# A nanobody against an alphaproteobacterial acylphosphatase

The binder covered a patch of an acylphosphatase from Alphaproteobacteria formed by the end of one helix, the turn following it and the start of a second helix, with the N-terminal tail alongside. All structures and changes in binding described here were computed, and none was measured.

Target sequence: MSAPDENRIARHLLIRGRVQGVGFRYWAASEAERRGLAGWVRNRRDGAVELVAAGPAEVVEDFVAACRRGPFRARVDRVEIDAAGEAERANMSADGSFAVLHTI

Starting nanobody: QVQLVESGGGLVQPGRSLRLSCAASGYTLSEWATAWYRQAPGKQRELVASIYISGYTQYADSVKGRFTISRDNGKNTVYLQMNSLKPEDTAVYYCNVIKLGYWGQGTQVTVSS

Predicted complex (target, then binder):
């Protein structure tokens, strides 16, 4: 028996500002891994950083707060947050890791 | 090199207590989400208790109220206090960073009359 998935959520974030080319994806992946979160991060061609983070709700909310601050070199102007849909969750790794995906 | 070493297991009678220890070298446990897992013969390894960097904890339903996970940052050690032990708790217990695939030898807990 594995631990129940009680209080697990998946959030989808679009992060806008000076957020590409400043180490955001590496920083986000490291922060997610340290927190035990599954998900992924990628750059978008419109300049945003897009990510999904999944795990216990309190842990995900803490990670979202960290993303609003971002790494030292970033300027986060806004974070658009919603529940991760089926398509966004489908990009998650089966092993529960937090992956850096290709730019789209 | 990262190493995790479990200790504190043993043979105990039902209703008794044990405290398991997970000592780490090569990284700082307080900076990573850490968990205790267990595997009984013929069963899949299961998550028992988690402690997150914020201090938030979670427990499997089967151990809630009886087991407590904790962390001593000064000793770089995570503990599992197991009270009111039952024969169903018999298993090899492992600690691990939730995202890392490092598995040590574990520590055997046997609860038997």
């Amino acid at each position: 028996m594995s631990a129940p998935d009680e209080n697990r959520i998946a959030r989808h974030l679009l992060i806008r500002g000076r957020v590409q080319g400043v180490g955001f994806r590496y920083w986000a992946a490291s922060e997610a891994e340290r927190r035990g979160l599954a998900g992924w991060v990628r750059n978008r061609r419109d300049g945003a950083v897009e990510l999904v983070a999944a795990g216990p709700a309190e842990v995900v909310e803490d990670f979202v707060a960290a993303c609003r601050r971002g790494p030292f070199r970033a300027r986060v102007d806004r974070v658009e947050i919603d529940a991760a849909g089926e398509a966004e969750r489908a990009n998650m790794s089966a092993d529960g890791s937090f992956a850096v995906l290709h730019t789209i | 090199q990262v190493q995790l070493v479990e200790s504190g297991g043993g043979l105990v009678q039902p209703g008794r207590s044990l405290r398991l220890s997970c000592a780490a070298s090569g990284y700082t446990l307080s900076e990573w989400a850490t968990a205790w897992y267990r595997q009984a013969p013929g069963k899949q390894r299961e998550l028992v208790a988690s402690i997150y960097i914020s201090g938030y904890t979670q427990y499997a339903d089967s151990v809630k109220g009886r087991f407590t996970i904790s962390r001593d940052n000064g000793k770089n050690t995570v503990y599992l206090q197991m009270n009111s032990l039952k024969p169903e708790d018999t298993a090899v217990y492992y600690c691990n960073v939730i995202k890392l695939g490092y598995w040590g030898q574990g520590t055997q807990v046997t609860v038997s009359s």

Residues are numbered sequentially along each chain, not by an antibody scheme. Mutations always refer to the binder, and each design was made from, and compared with, the running best.

## The CDR contacts with the two helices

The first design, Y52->Q + Y56->L, replaced two CDR2 tyrosines: Y52 lay against target P56 and V59, and Y56 against E58 and V59. Predicted binding was greatly reduced, and the binder could not be placed reliably. Glutamine and leucine may have covered this largely nonpolar patch less well than two flat rings.

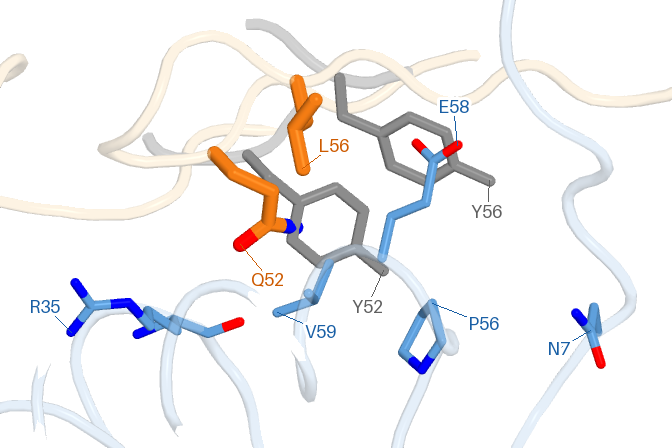
Y52->Q + Y56->L near target P56, E58 and V59, with old side chains gray, new ones orange and target residues blue. Here and below, any dashes link polar atoms that lie close in one sampled model; some don't hold up in repeat predictions, and the text doesn't count them.

In CDR1, W32->Y + A33->Y altered a tryptophan resting on target E33 and R34, and an alanine that touched R35 and made a backbone-to-backbone hydrogen bond with R34. The pair was predicted to diminish binding. No dependable pose emerged, perhaps because a tyrosine could not fit where the two backbones met.

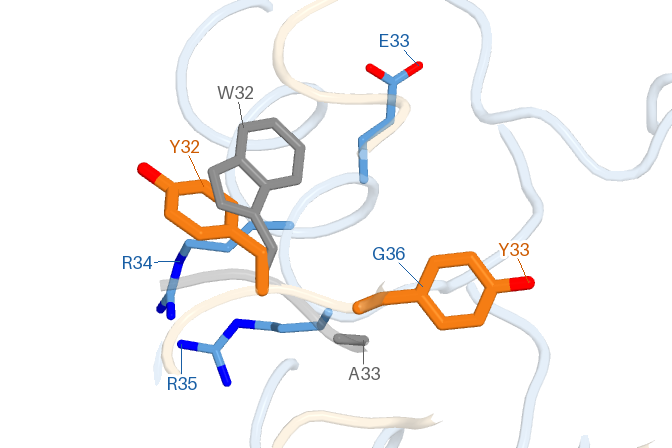
W32->Y + A33->Y beside target E33, R34 and R35.

Y52->A + K99->Y combined the removal of a CDR2 ring with a change in CDR3, where K99 touched target E33, G36 and L37 and hydrogen-bonded to the backbone of L37 and G96. Predicted binding was sharply reduced, leaving the pose uncertain. Either mutation could have been responsible, since alanine offers little surface and tyrosine lacks lysine's flexible reach.

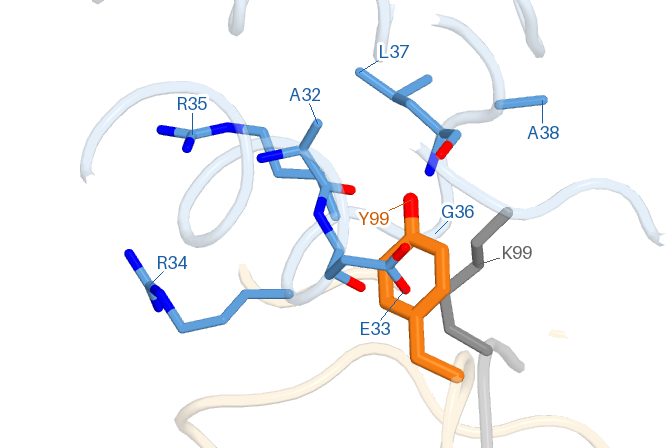
K99->Y laid onto the earlier pose, near target E33, G36 and L37.

I53->P changed a CDR2 residue that leaned on target R35. Predicted binding was improved, and this design became the running best. The proline only grazed target R34, but binder E31 exchanged its backbone hydrogen bond to R34 for a salt bridge. Framework Y37 and L47 gained contacts with target M1 and P4, respectively, while Y52 lost P56. Proline restricts the backbone, so it probably helped by shaping the loop.

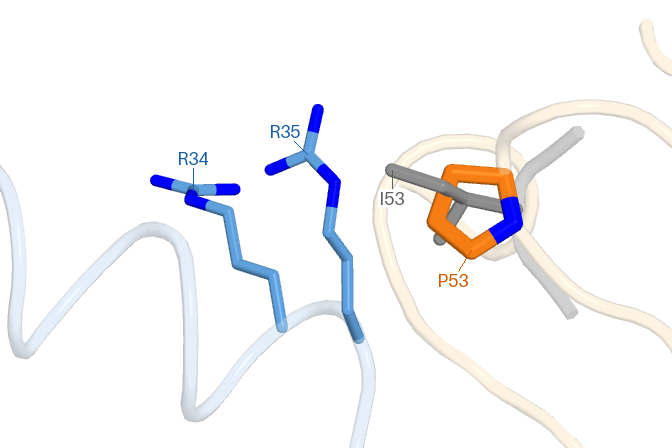
I53->P beside target R34 and R35.

Y56->H + K99->M replaced the tyrosine on target E58 and V59 along with the lysine, which now formed a salt bridge with E33 besides its backbone hydrogen bonds. A large reduction in binding was predicted, with no trustworthy placement. Methionine keeps much of lysine's length but none of its charge, and histidine is smaller than tyrosine; their effects could not be separated.

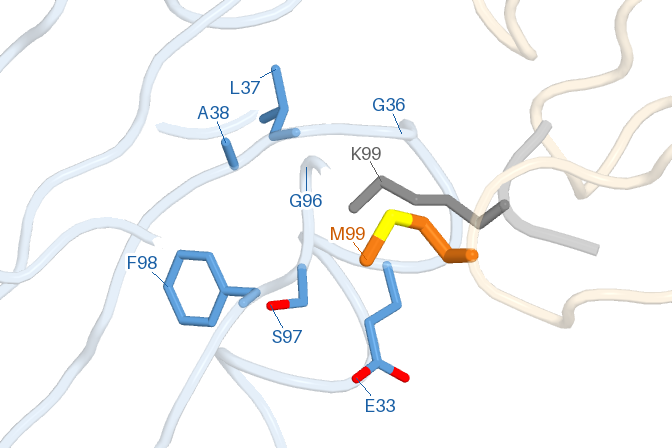
K99->M among target E33, G36, L37 and G96.

## CDR2 and its neighbors

On its own, S54->G removed a side chain that lightly touched target D62. This was predicted to diminish binding. Glycine made no lasting contact, and binder Y37 lost its contact with target M1. The loop may have become looser, or missed a polar group beside the aspartate.

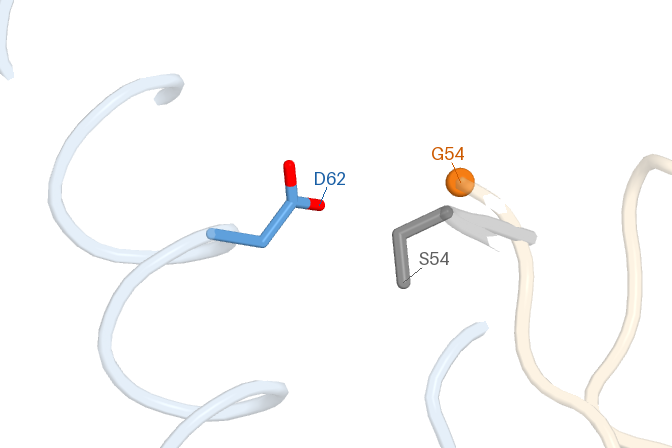
S54->G next to target D62.

Y52->S + Y59->S shortened two tyrosines, the first lying on target V59 and the second just reaching D5. Predicted binding was heavily reduced, and the complex could not be modelled with confidence. Y52, with its firmer contact, seemed the likelier source of the loss.

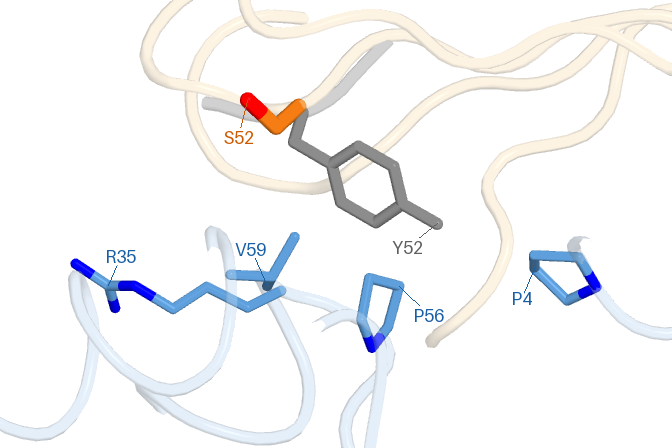
Y52->S laid onto the earlier pose, near target P56 and V59.

Y59->I changed only the tyrosine that brushed target D5. Predicted binding was essentially unchanged, and the mutation was not kept. Isoleucine grazed target P4, while the Y37 contact with target M1 and the K99 salt bridge with target E33 both disappeared. Neither those contacts nor a ring at position 59 appeared essential.

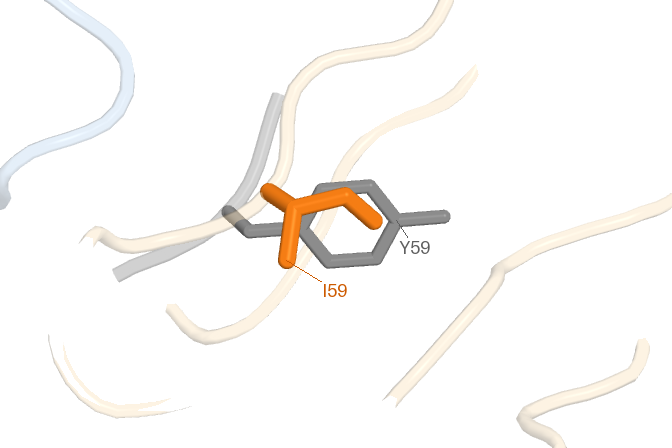
Y59->I, with no target residue close enough to be drawn.

A33->Y + Y52->K enlarged the alanine beside target R34 and R35 and put a charge in place of the ring on V59. The combination was predicted to diminish binding severely, and it gave no credible pose. Crowding at position 33 and a poor match between lysine and valine were both plausible causes.

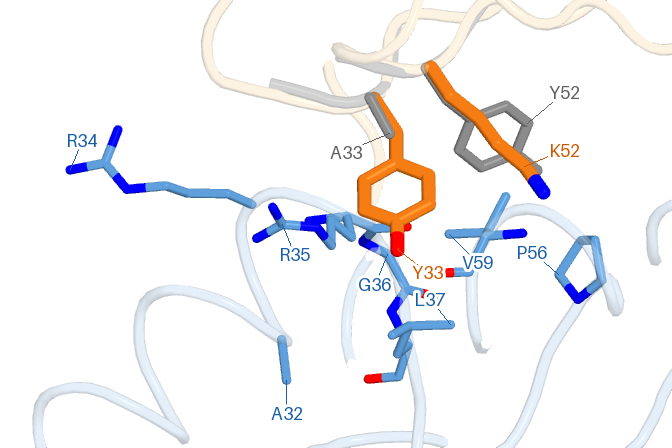
A33->Y + Y52->K laid onto the earlier pose, near target R34, R35, P56 and V59.

With P53->N, the proline at the edge of target R34 gave way to a small polar residue. Predicted binding was greatly reduced, and the binder's position became unclear. Since proline made so little contact, the result suggested a structural role: asparagine permits more backbone conformations than either proline or the original isoleucine.

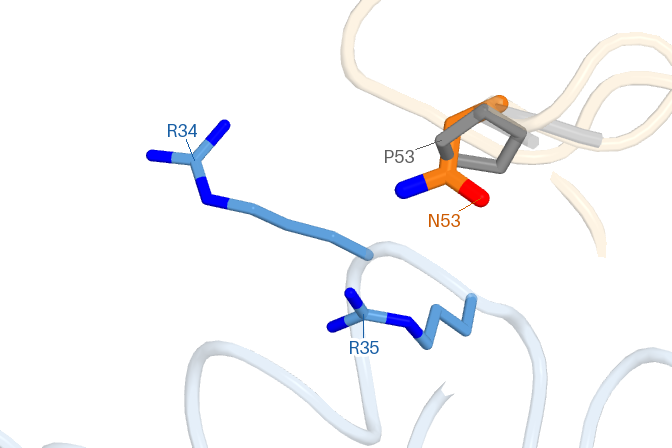
P53->N beside target R34 and R35.

Y52->G + Y56->G stripped away both side chains covering target V59, including the contact of Y56 with E58. The predicted reduction in binding was large, and no reliable complex was obtained. Two glycines would be expected both to uncover the patch and to slacken CDR2.

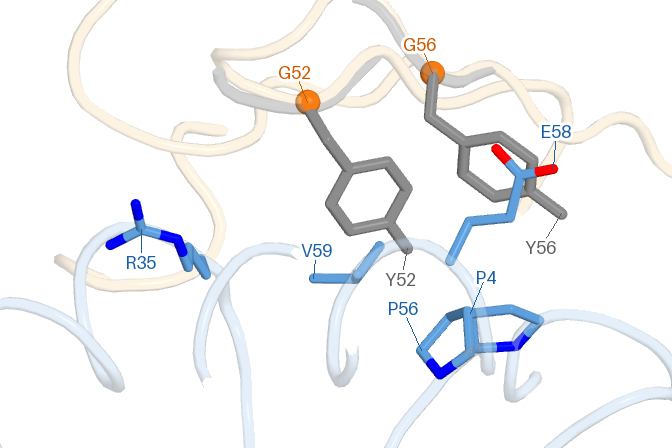
Y52->G + Y56->G laid onto the earlier pose, over target P56, E58 and V59.

## The helix end and the edges of the site

W32->D + K99->Y replaced the tryptophan on target R34 and the lysine that engaged E33, G36 and the backbone of L37 and G96. Predicted binding was reduced. The binder adopted a different pose, in which D32 formed a salt bridge with target R69, and Y99 lay against W27, A66 and R69 and hydrogen-bonded to the G70 backbone. These new contacts apparently did not make up for the original ones.

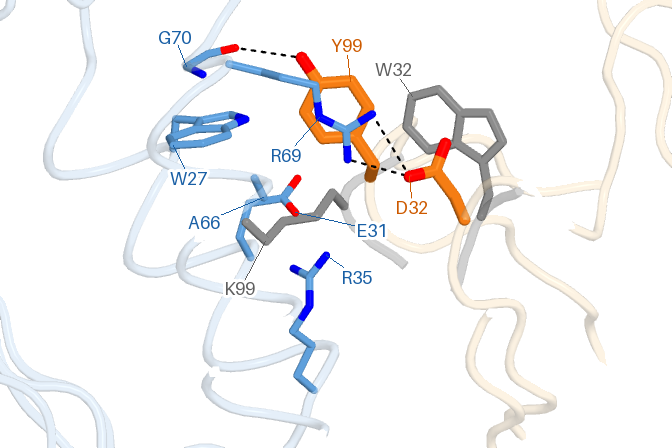
W32->D + K99->Y near target W27, A66, R69 and G70, with the old binder laid onto the new pose.

S54->N + Y59->G changed two residues with only glancing contacts, to target D62 and D5, respectively. Together they were predicted to boost binding, and both were carried forward. N54 settled against target D62 and hydrogen-bonded to the E58 backbone, G59 skimmed P4, and K99 lost its salt bridge with E33. The longer polar side chain offered a plausible explanation, although neither mutation was tested alone.

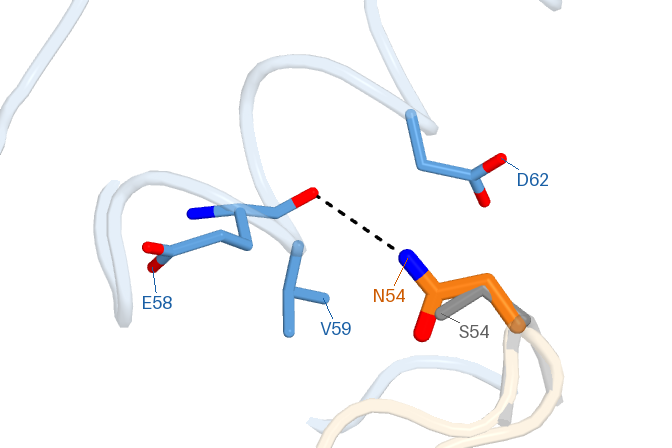
S54->N among target E58, V59 and D62.

In CDR3, L100->R + G101->P altered two residues that had no steady contact with the target. Predicted binding was improved, making this the running best. The new residues also stayed clear of the target, but neighboring K99 shifted. It left target E33, lost its hydrogen bonds to L37 and G96, bonded to the G36 backbone and rested against G96. The contacts did not clearly explain the gain, which may have come from loop shape or added positive charge.

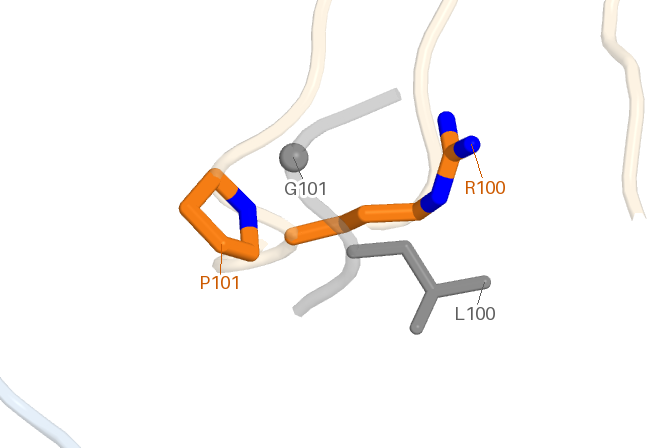
L100->R + G101->P, with no target residue near enough to be drawn.

E31->Y + N54->E replaced the glutamate paired with target R34 and the asparagine lying on D62. This design was predicted to diminish binding greatly. Y31 lay against R34 and hydrogen-bonded to it through the backbone, but could not form a salt bridge, while E54 brought a negative charge close to D62. Both changes probably worsened the charge match, outweighing the loss of a like-charge approach between binder D61 and target E6.

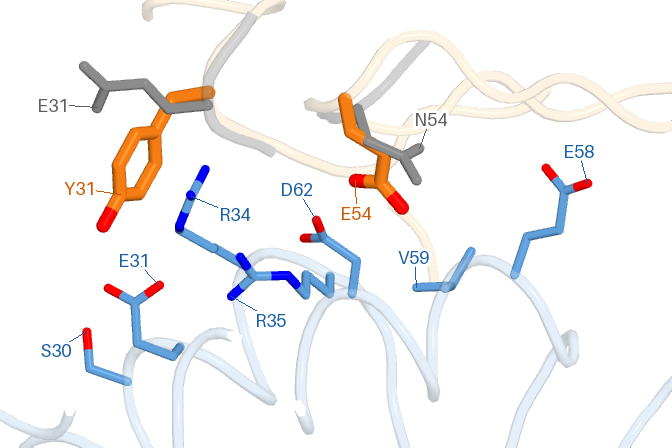
E31->Y + N54->E near target R34, R35, E58 and D62.

A33->D + K99->S changed the alanine beside target R34 and R35, and the lysine held at G36 and G96. Predicted binding was much reduced, with no convincing pose. Aspartate may have been costly to bury at the backbone contact, and serine was probably too short to reach lysine's partners.

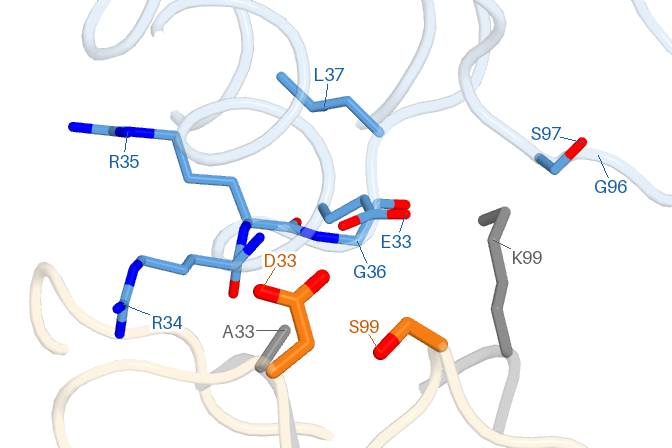
A33->D + K99->S laid onto the earlier pose, near target R34, R35, G36 and G96.

## The resulting interface

The best design overall carried I53->P + S54->N + Y59->G + L100->R + G101->P. Its predicted binding was greatly improved over the start, although its interface was modelled with only moderate confidence.

Final nanobody: QVQLVESGGGLVQPGRSLRLSCAASGYTLSEWATAWYRQAPGKQRELVASIYPNGYTQGADSVKGRFTISRDNGKNTVYLQMNSLKPEDTAVYYCNVIKRPYWGQGTQVTVSS

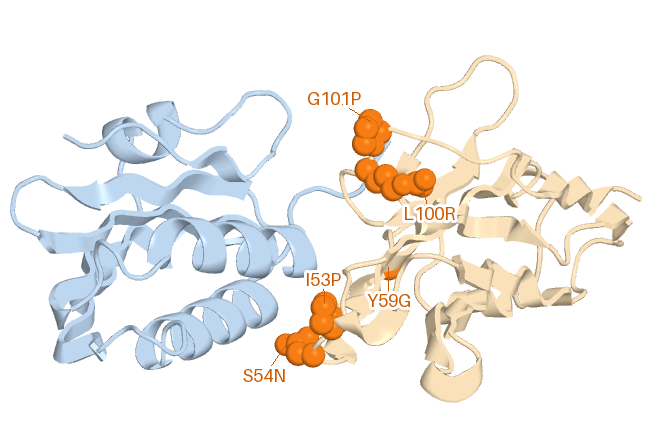
The whole final complex, with the target pale blue, the binder pale orange and side chains that differ from the start as orange spheres.

The predictions favored a binder that held two neighboring surfaces. At the helix end, target E33 to G36 was met by an acidic E31 paired with R34, a broad W32, a small A33 at the backbone hydrogen bond, and a long, positive K99 reaching G36 and G96. Around target P56, E58 and V59, the favored cover came from aromatic Y52 and Y56, with Q58 alongside. These preferences are tentative individually, because the binder positions concerned were mutated only in pairs, and Q58 not at all.

Around those contacts, the predictions favored proline at binder position 53 and a neutral polar residue at 54 facing target D62. Position 59 tolerated the loss of its ring, and arginine and proline were favored as a pair at 100 and 101. The changes they disfavored were asparagine at 53, glycine at 54, and combinations that removed the tyrosines at 52 or 56, put bulk or charge at 33, replaced K99, or gave up the R34 salt bridge while placing an acid beside target D62.